# Designing a nanobody against a bacterial FHA domain

The target is a bacterial protein containing a forkhead-associated (FHA) domain, and the sequence shown may be only one domain of it.

Target sequence: MTNKTLIDEPLKVGEVAAIPGEIDARLQIVAGPDTGKILYLEDPITVLGREDDCHMVLDDPRVSNRHAIVYFAGGEFRARDLNSTNGSLINGSALTECAISDGDDIRVGKTVVRLVVDFRED

Starting nanobody (VHH): QVQLAESGGGLVQPGGSLRLSCSASGGTSRIYAMGWYRQAPGKQRELVASIFILIPDQTNYADSVKGRFTISRDNVEKRVYLEMNNLKPEDTAVYYCNAQTSSAEYWGQGTQVTVSS

The predicted pose of the binder on its target:
């Protein structure tokens, strides 16, 4: 059975938004070589990959230099695979581009990255 | 504070080519996107092309320039280029460089491009 990917449209600068100040969000590595690494999401776009200038730098040889992004748009977090060599999964299914929520797992190579979203109480 | 400097505008005949350059200086570490906008007399400023700095294959173009213009970035500097080919009189405008951070948007002073038959 062939998986039908979503239409691959370029990300538009005007669609990307700052994360609301009442939201605490982070990416937490729960499996793979970088297990335990945490990155708090402060920028509208977070790049995952092996390249040293990525926001979340992964020491996983099956991960592309620039593998996937997590970003905020339309009031929600979203993930997009950057045409990576080995692809990405979202909760076990093929990832092209989709909305993501608290507790979702993104697999890149052998690395599993969990989105954790909390609301600030201050 | 980010400062943007454009260069490369000028007068060219239809069908000709120009290359615009924009360099960013100052507090550039938080720039995540850069682009080119243009404004012709009597018209609203419009997006021409944009690029995400860390994901440069994510580029966007106005329909009217697609296939003729190419945005790109320098590998190691906060500098972007707009390669403009097969220029037409309707491309005549002031072209502005734009840079986006999470907190602010920055604009250059603009460079005039004139395509005259």
């Amino acid at each position: 059975m062939t998986n039908k990917t979503l239409i691959d449209e370029p990300l538009k600068v005007g669609e990307v938004a700052a994360i609301p100040g009442e939201i605490d969000a982070r990416l937490q590595i729960v499996a793979g070589p970088d297990t335990g690494k945490i990155l708090y999401l402060e920028d509208p776009i977070t790049v995952l990959g092996r390249e040293d200038d990525c926001h979340m730098v992964l020491d996983d040889p099956r991960v592309s230099n620039r593998h996937a992004i997590v970003y905020f748009a339309g009031g929600e977090f979203r993930a997009r695979d950057l045409n990576s060599t080995n692809g990405s999964l979202i909760n076990g299914s093929a990832l092209t581009e989709c909305a993501i929520s608290d507790g979702d797992d993104i697999r890149v190579g052998k690395t599993v990255v969990r989105l954790v979203v909390d609301f600030r109480e201050d | 504070q980010v400062q943007l400097a454009e260069s490369g505008g000028g007068l060219v005949q239809p069908g000709g080519s120009l290359r615009l350059s924009c360099s960013a200086s100052g507090g550039t570490s938080r720039i995540y996107a850069m682009g080119w906008y243009r404004q012709a007399p009597g018209k609203q400023r419009e997006l021409v092309a944009s690029i995400f700095i860390l994901i440069p294959d994510q580029t966007n173009y106005a329909d009217s320039v697609k296939g003729r213009f190419t945005i790109s970035r320098d590998n190691v500097e906060k500098r972007v280029y707009l390669e403009m080919n097969n220029l037409k009189p309707e491309d005549t405008a002031v072209y502005y460089c734009n840079a986006q951070t999470s907190s602010a948007e920055y604009w250059g002073q603009g460079t005039q491009v004139t395509v005259s038959s």

The site combines nonpolar side chains, including the target's Leu11, Val13, Ile45, Val47 and Leu82, with charged ones such as Asp43, Arg66 and Arg80. The nanobody's CDR2 loop covers much of this surface, with CDR1 and CDR3 alongside. Residues are numbered sequentially along each chain, without an antibody numbering scheme.

All structures and outcomes here are computed predictions, and none is measured. Each step mutates the current lead, the best design so far, and is compared with it. Mutated residues always belong to the nanobody.

Step 1. Gln58 to Tyr in CDR2 and Gln100 to Tyr in CDR3 together raise predicted affinity. Gln58 hydrogen-bonds to the target's Arg80 and Leu11 backbone, whereas Tyr58 packs against Pro10, Leu11, Arg80 and Leu82. Position 100 touches the target's Val13 either way, and the nanobody's Arg30 gains a salt bridge to Glu42. A broad ring plausibly suits the largely nonpolar patch around position 58, although neither mutation is tested alone. This variant becomes the current lead.

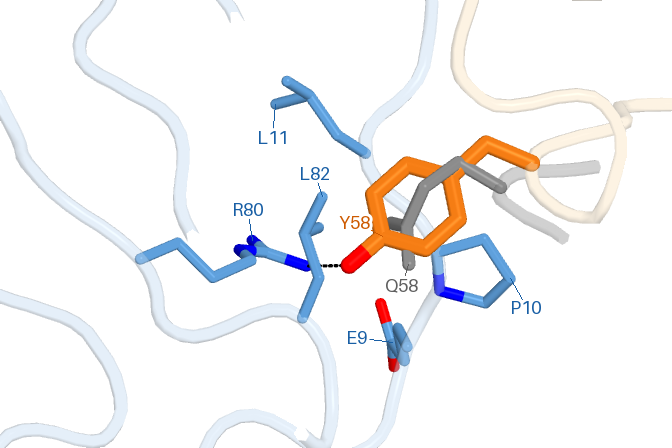
Gln58 to Tyr, with the old side chain in gray, the new one in orange and the target's Glu9, Pro10, Leu11, Arg80 and Leu82 in blue. These views use one predicted model apiece and draw its polar contacts as dashes; the text counts only contacts that most of the models share.

Step 2. With Ile55 to Leu and Pro56 to Val, both in CDR2, the design underperforms in silico. Leu55 keeps the target's Val47 and Leu82 but loses Ile69, while Val56 reaches Arg66, which proline does not steadily touch. The nanobody gains hydrogen bonds to the Leu11 backbone, but its Ala33 leaves Val13, Phe52 leaves Val16, and Arg30 leaves Glu42. The loop seems to sit less snugly, and both mutations are dropped.

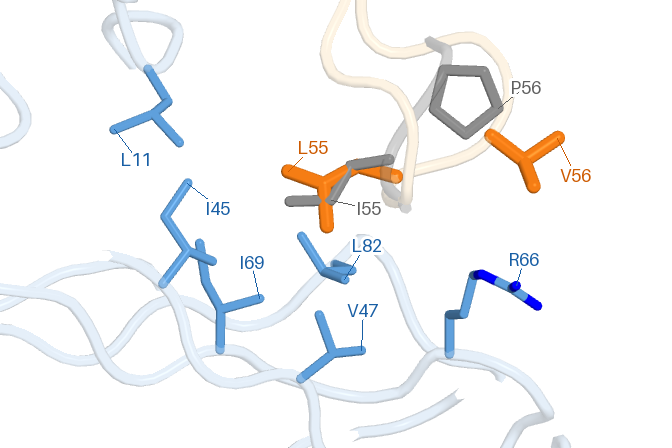
Ile55 to Leu and Pro56 to Val, near the target's Val47, Arg66, Ile69 and Leu82.

Step 3. Pro56 to Val alone has a strongly negative predicted effect, and no reliable binding pose emerges. Proline has no steady target contact to lose, but its ring restricts the backbone, so it may hold CDR2 in shape. Why the same mutation costs less alongside Leu55 is unexplained. Pro56 stays.

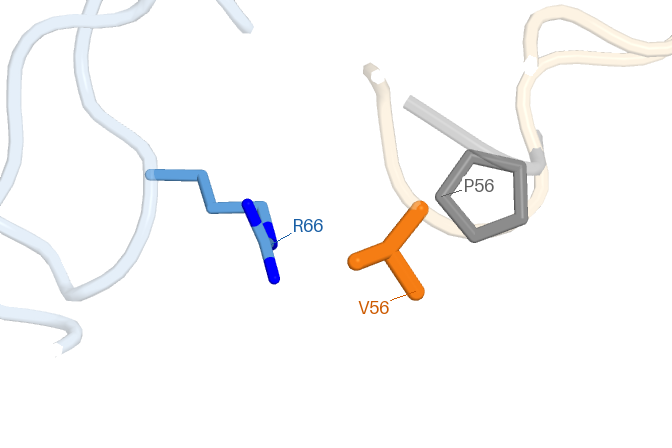
Pro56 to Val, beside the target's Arg66.

Step 4. Tyr32 to Met in CDR1, with Tyr100 to His in CDR3, is expected to reduce affinity greatly. In the current lead, Tyr32 lies against the target's Val16, Pro44 and Ile45, and Tyr100 against Val13. The variant cannot be placed with confidence. Flexible methionine and smaller, polar histidine may cover these surfaces poorly, but their effects cannot be separated. Both tyrosines remain.

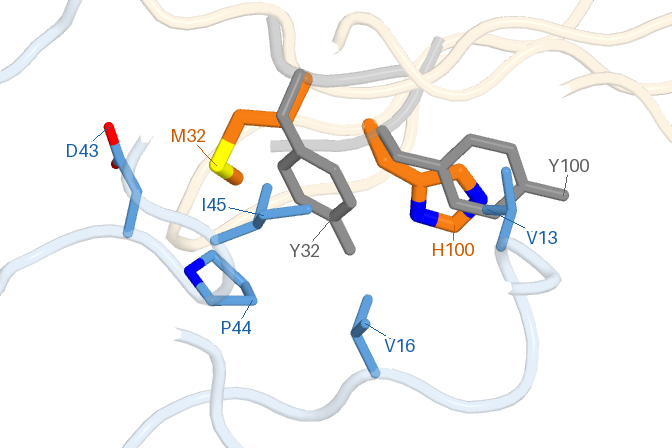
Tyr32 to Met and Tyr100 to His, overlaid on the earlier pose near the target's Val13, Val16, Pro44 and Ile45.

Step 5. Ser29 to Lys in CDR1 outperforms the current lead in silico. Serine has no lasting contact, whereas the long, positive lysine forms a salt bridge with the target's Glu42. The neighboring Arg30 gives up its bridges to Glu42 and Asp43, instead hydrogen-bonding to the Asp53 backbone and to His55, against which it also packs. The gain may come from CDR1 engaging both areas at once. Lys29 joins the two new tyrosines in the current lead.

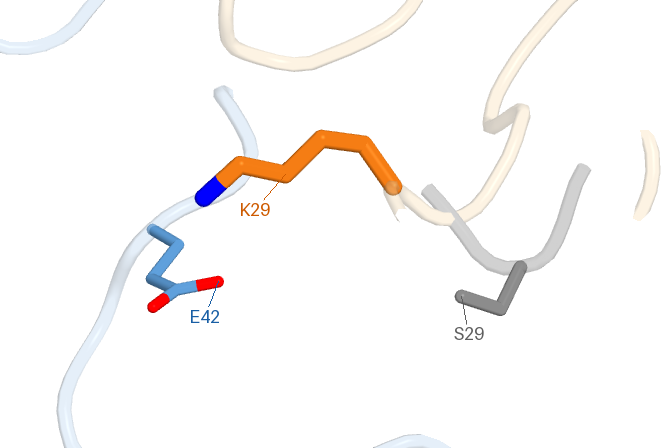
Ser29 to Lys beside the target's Glu42, with the old nanobody overlaid on the new pose.

Step 6. When Arg30 to Pro is paired with Ala33 to Val in CDR1, predicted affinity falls sharply and the pose becomes uncertain. Proline cannot donate arginine's hydrogen bonds to the target's Asp53 and His55, and valine may crowd Val13 where alanine fits. Either could be responsible, and neither is kept.

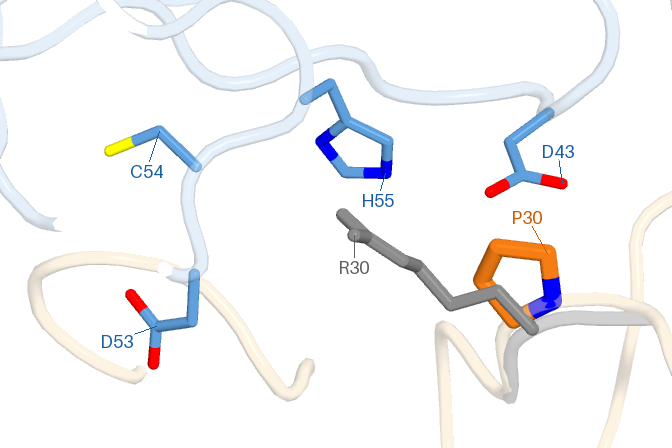
Arg30 to Pro, overlaid on the earlier pose near the target's Asp43, Asp53, Cys54 and His55.

Step 7. Phe52 to Trp and Tyr58 to Arg, both in CDR2, underperform badly in silico. No dependable pose is found. Phe52 normally sits among the target's Leu11, Lys12, Val13, Val16 and Ile45, where tryptophan may be too bulky, and Arg58 would bring positive charge toward the target's Arg80. This pair cannot separate the two explanations, and it is discarded.

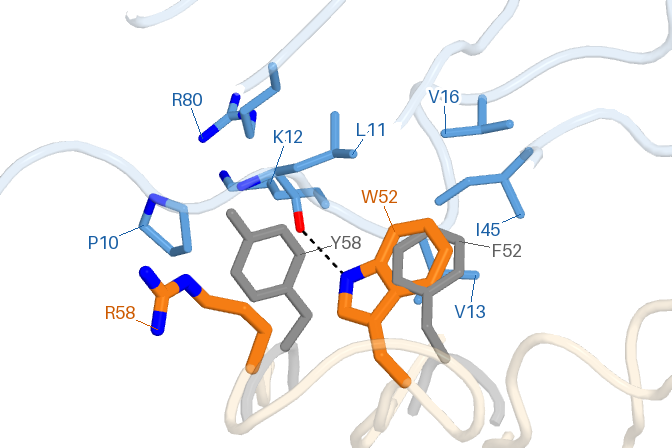
Phe52 to Trp and Tyr58 to Arg, with the target's Pro10, Leu11, Lys12, Val13, Val16, Ile45 and Arg80.

Step 8. Leu54 to Val in CDR2 leaves predicted affinity essentially unchanged. Like leucine, valine packs against the target's Val47, Asp53 and His55 and keeps a backbone hydrogen bond to Arg66. The nanobody's Arg73 gains a salt bridge to Asp53, while Arg30 loses its bond to that residue's backbone and Ile55 loses Ile45 and Ile69. These changes may roughly cancel, and the current lead keeps Leu54.

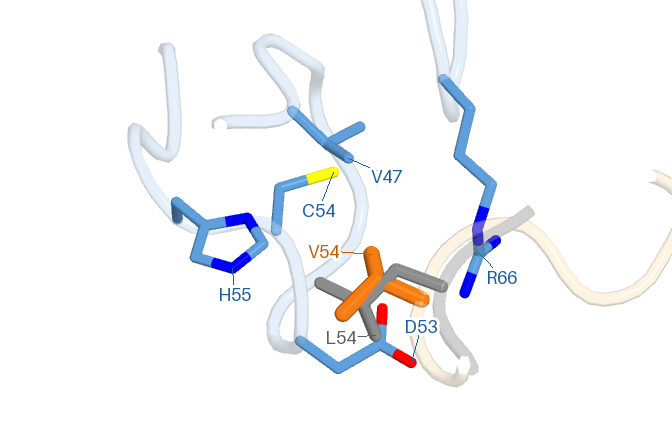
Leu54 to Val, among the target's Val47, Asp53, Cys54, His55 and Arg66.

Step 9. For Phe52 to Trp alone, the predicted effect is strongly negative. Tryptophan retains all of phenylalanine's partners and adds a hydrogen bond to the target's Leu11 backbone, with only the nanobody's Ile55 losing its contact with Ile45. The contacts do not explain so large a drop, though the bigger ring may strain the fit. Phe52 is retained.

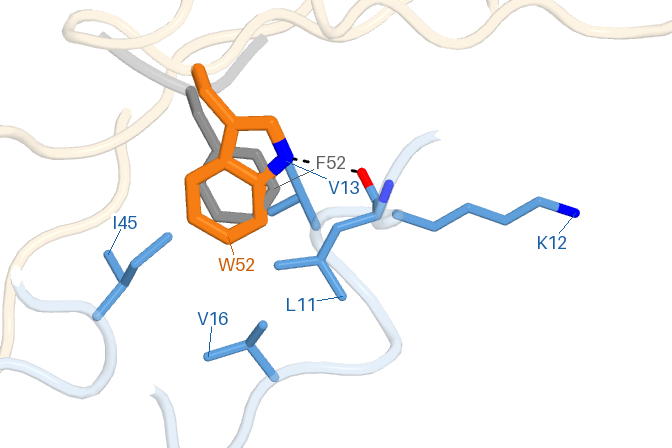
Phe52 to Trp, among the target's Leu11, Lys12, Val13, Val16 and Ile45.

Step 10. Tyr58 to Lys makes predicted affinity fall steeply. The ring's packing on the target's Pro10, Leu11, Arg80 and Leu82 disappears, and a positive charge now sits close to Arg80. The nanobody's Leu54 also loses Val47 and Asp53, and Tyr32 loses Asp43. Lost packing and charge repulsion probably combine, so tyrosine stays.

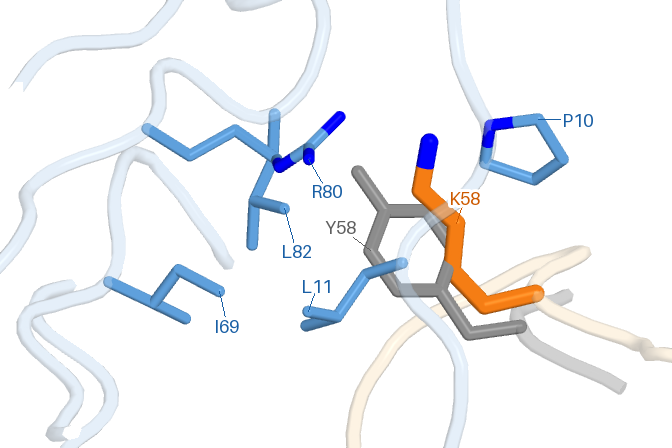
Tyr58 to Lys, near the target's Pro10, Leu11, Ile69, Arg80 and Leu82.

Step 11. Arg30 to Lys together with Leu54 to Val is expected to reduce affinity substantially. Lys30 only grazes the target's Asp53 and His55, without arginine's hydrogen bonds. Val54 loses Asp53, and the neighboring Ile55 loses Val47. Because Val54 alone is neutral, suspicion falls on Lys30 or the combination: lysine keeps the charge but lacks arginine's flat, hydrogen-bonding guanidinium group. Neither mutation is adopted.

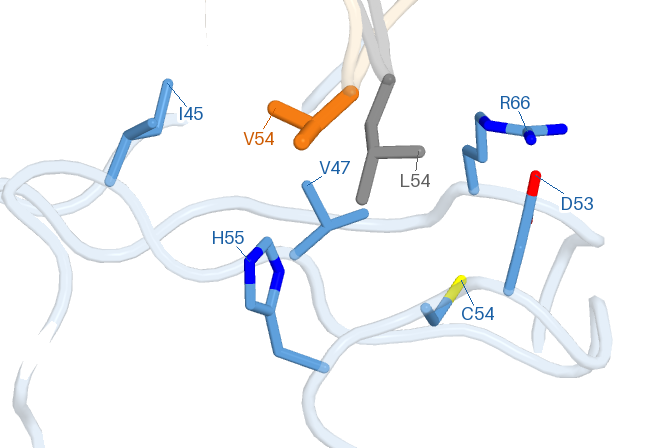
Leu54 to Val, with the target's Ile45, Val47, Asp53, His55 and Arg66.

Step 12. Phe52 to Ile underperforms the current lead by a wide margin in silico, with no credible pose. Isoleucine is nonpolar too, but its branched chain may not span the target's surface from Leu11 to Ile45 as a flat ring does. Taken with tryptophan, this suggests a need for a particular size and shape, and Phe52 remains.

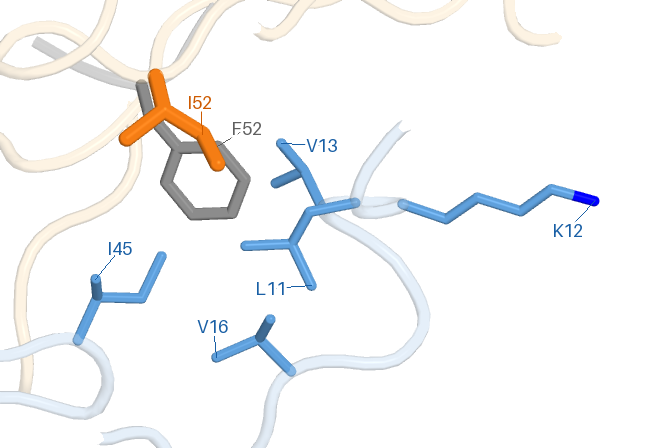
Phe52 to Ile, among the target's Leu11, Lys12, Val13, Val16 and Ile45.

Step 13. Combining Phe52 to Gln with Leu54 to Tyr has a large negative predicted effect. The complex cannot be modelled confidently. Glutamine would put a polar amide on a mostly nonpolar patch, and tyrosine may be too large beside the target's Val47 and His55. Losing Phe52 could be enough, so little is learned about Tyr54. Both are dropped.

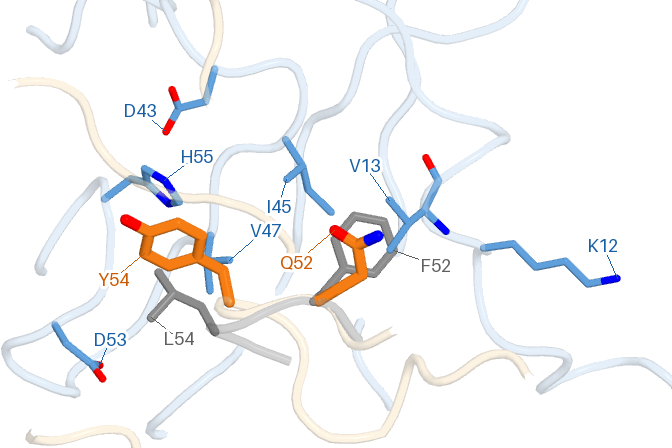
Leu54 to Tyr and Phe52 to Gln, overlaid on the earlier pose near the target's Val13, Ile45, Val47, Asp53 and His55.

Step 14. With Ser102 to Tyr in CDR3, predicted affinity falls far below that of the current lead. Serine touches the target's Glu42, while tyrosine packs on Pro44, and the nanobody's Arg30 loses its hold on Asp53 and His55. The added bulk may shift the nanobody enough to disturb CDR1. Serine stays.

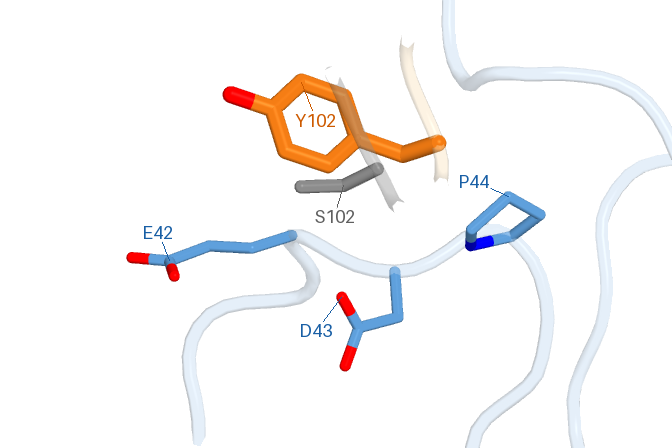
Ser102 to Tyr, beside the target's Glu42, Asp43 and Pro44.

Step 15. Arg30 to Lys with Leu54 to Lys is expected to reduce affinity. Lys30 makes no steady contact. Lys54 keeps the target's His55 and the backbone bond to Arg66 but loses Val47 and Asp53, and packing by the nanobody's Tyr32, Ile55 and Tyr58 also thins. Lysine again seems a poor substitute for Arg30, though the contacts do not show why this pair costs less than that of step 11. The current lead stands.

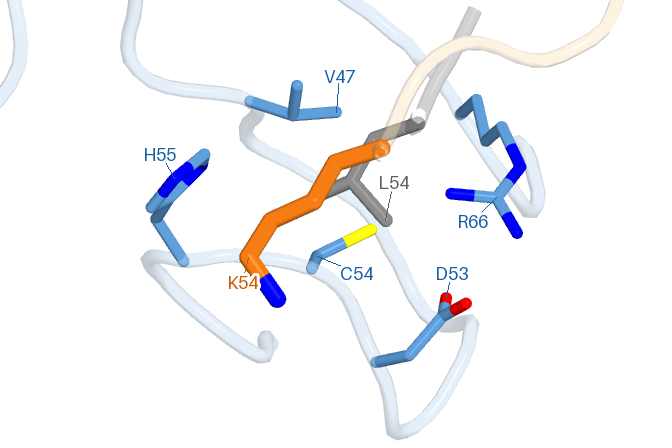
Leu54 to Lys, among the target's Val47, Asp53, Cys54, His55 and Arg66.

Step 16. Tyr58 to Ser underperforms in silico. The short serine makes no steady contact with the patch that tyrosine covers. The nanobody's Pro56 picks up Arg66, but Tyr32, Ala33 and Leu54 each lose packing. The drop is smaller than with lysine, perhaps because serine brings no charge near the target's Arg80. Tyr58 is kept.

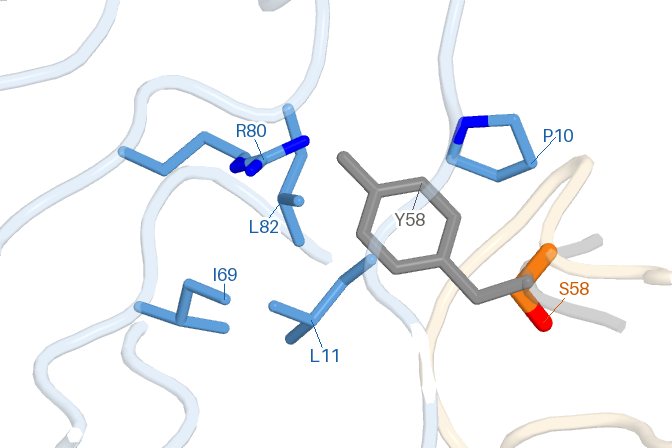
Tyr58 to Ser, near the target's Pro10, Leu11, Ile69, Arg80 and Leu82.

Step 17. Ile51 to Glu and Tyr58 to Leu, both in CDR2, lower predicted affinity markedly. Position 51 only brushes the target's Val13 in either form, while Leu58 retains just Leu11 of tyrosine's partners. The nanobody's Arg30 also loses its bond to the Asp53 backbone. Leucine may cover too little, and glutamate may unsettle the loop, but neither is isolated. Both are set aside.

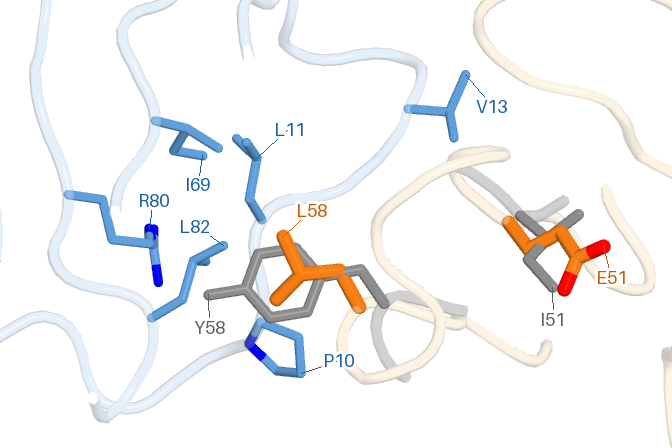
Tyr58 to Leu and Ile51 to Glu, with the target's Pro10, Leu11, Val13, Arg80 and Leu82.

The best design overall comes from step 5 and carries Ser29 to Lys, Gln58 to Tyr and Gln100 to Tyr. It far outperforms the starting nanobody in silico, and its interface is predicted with confidence.

Final sequence: QVQLAESGGGLVQPGGSLRLSCSASGGTKRIYAMGWYRQAPGKQRELVASIFILIPDYTNYADSVKGRFTISRDNVEKRVYLEMNNLKPEDTAVYYCNAYTSSAEYWGQGTQVTVSS

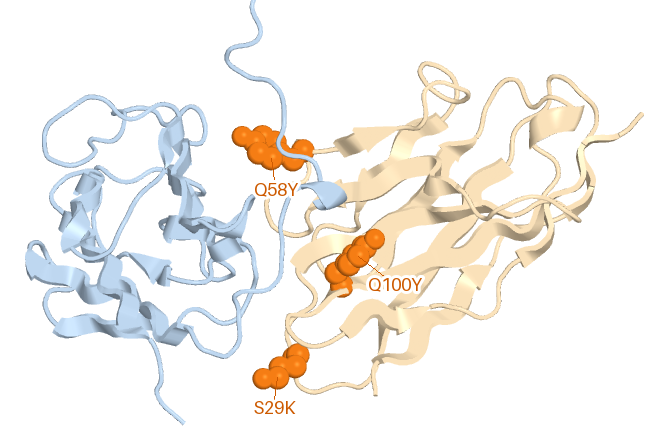
The whole final complex, with the target in pale blue, the nanobody in pale orange and the side chains that differ from the start as orange spheres.

The predictions favor a closely fitted, mostly nonpolar CDR2. It has phenylalanine at 52 against the target's Leu11, Val13, Val16 and Ile45, and tyrosine at 58 across Pro10, Leu11, Arg80 and Leu82. Between them, leucine or valine suits position 54, Ile55 reaches Val47 and Ile69, and Pro56 probably shapes the loop. In CDR1, they favor lysine at 29 for the target's Glu42 and arginine at 30 for the Asp53 backbone and His55. Tyr32, Ala33 and Tyr100 add packing, although their individual worth is untested.

The predictions argue against a larger ring or a branched chain at 52, a positive charge or a very small side chain at 58, valine at 56 and a bulky ring at 102. Every variant that replaces Arg30 also underperforms in silico, though each carries a second mutation.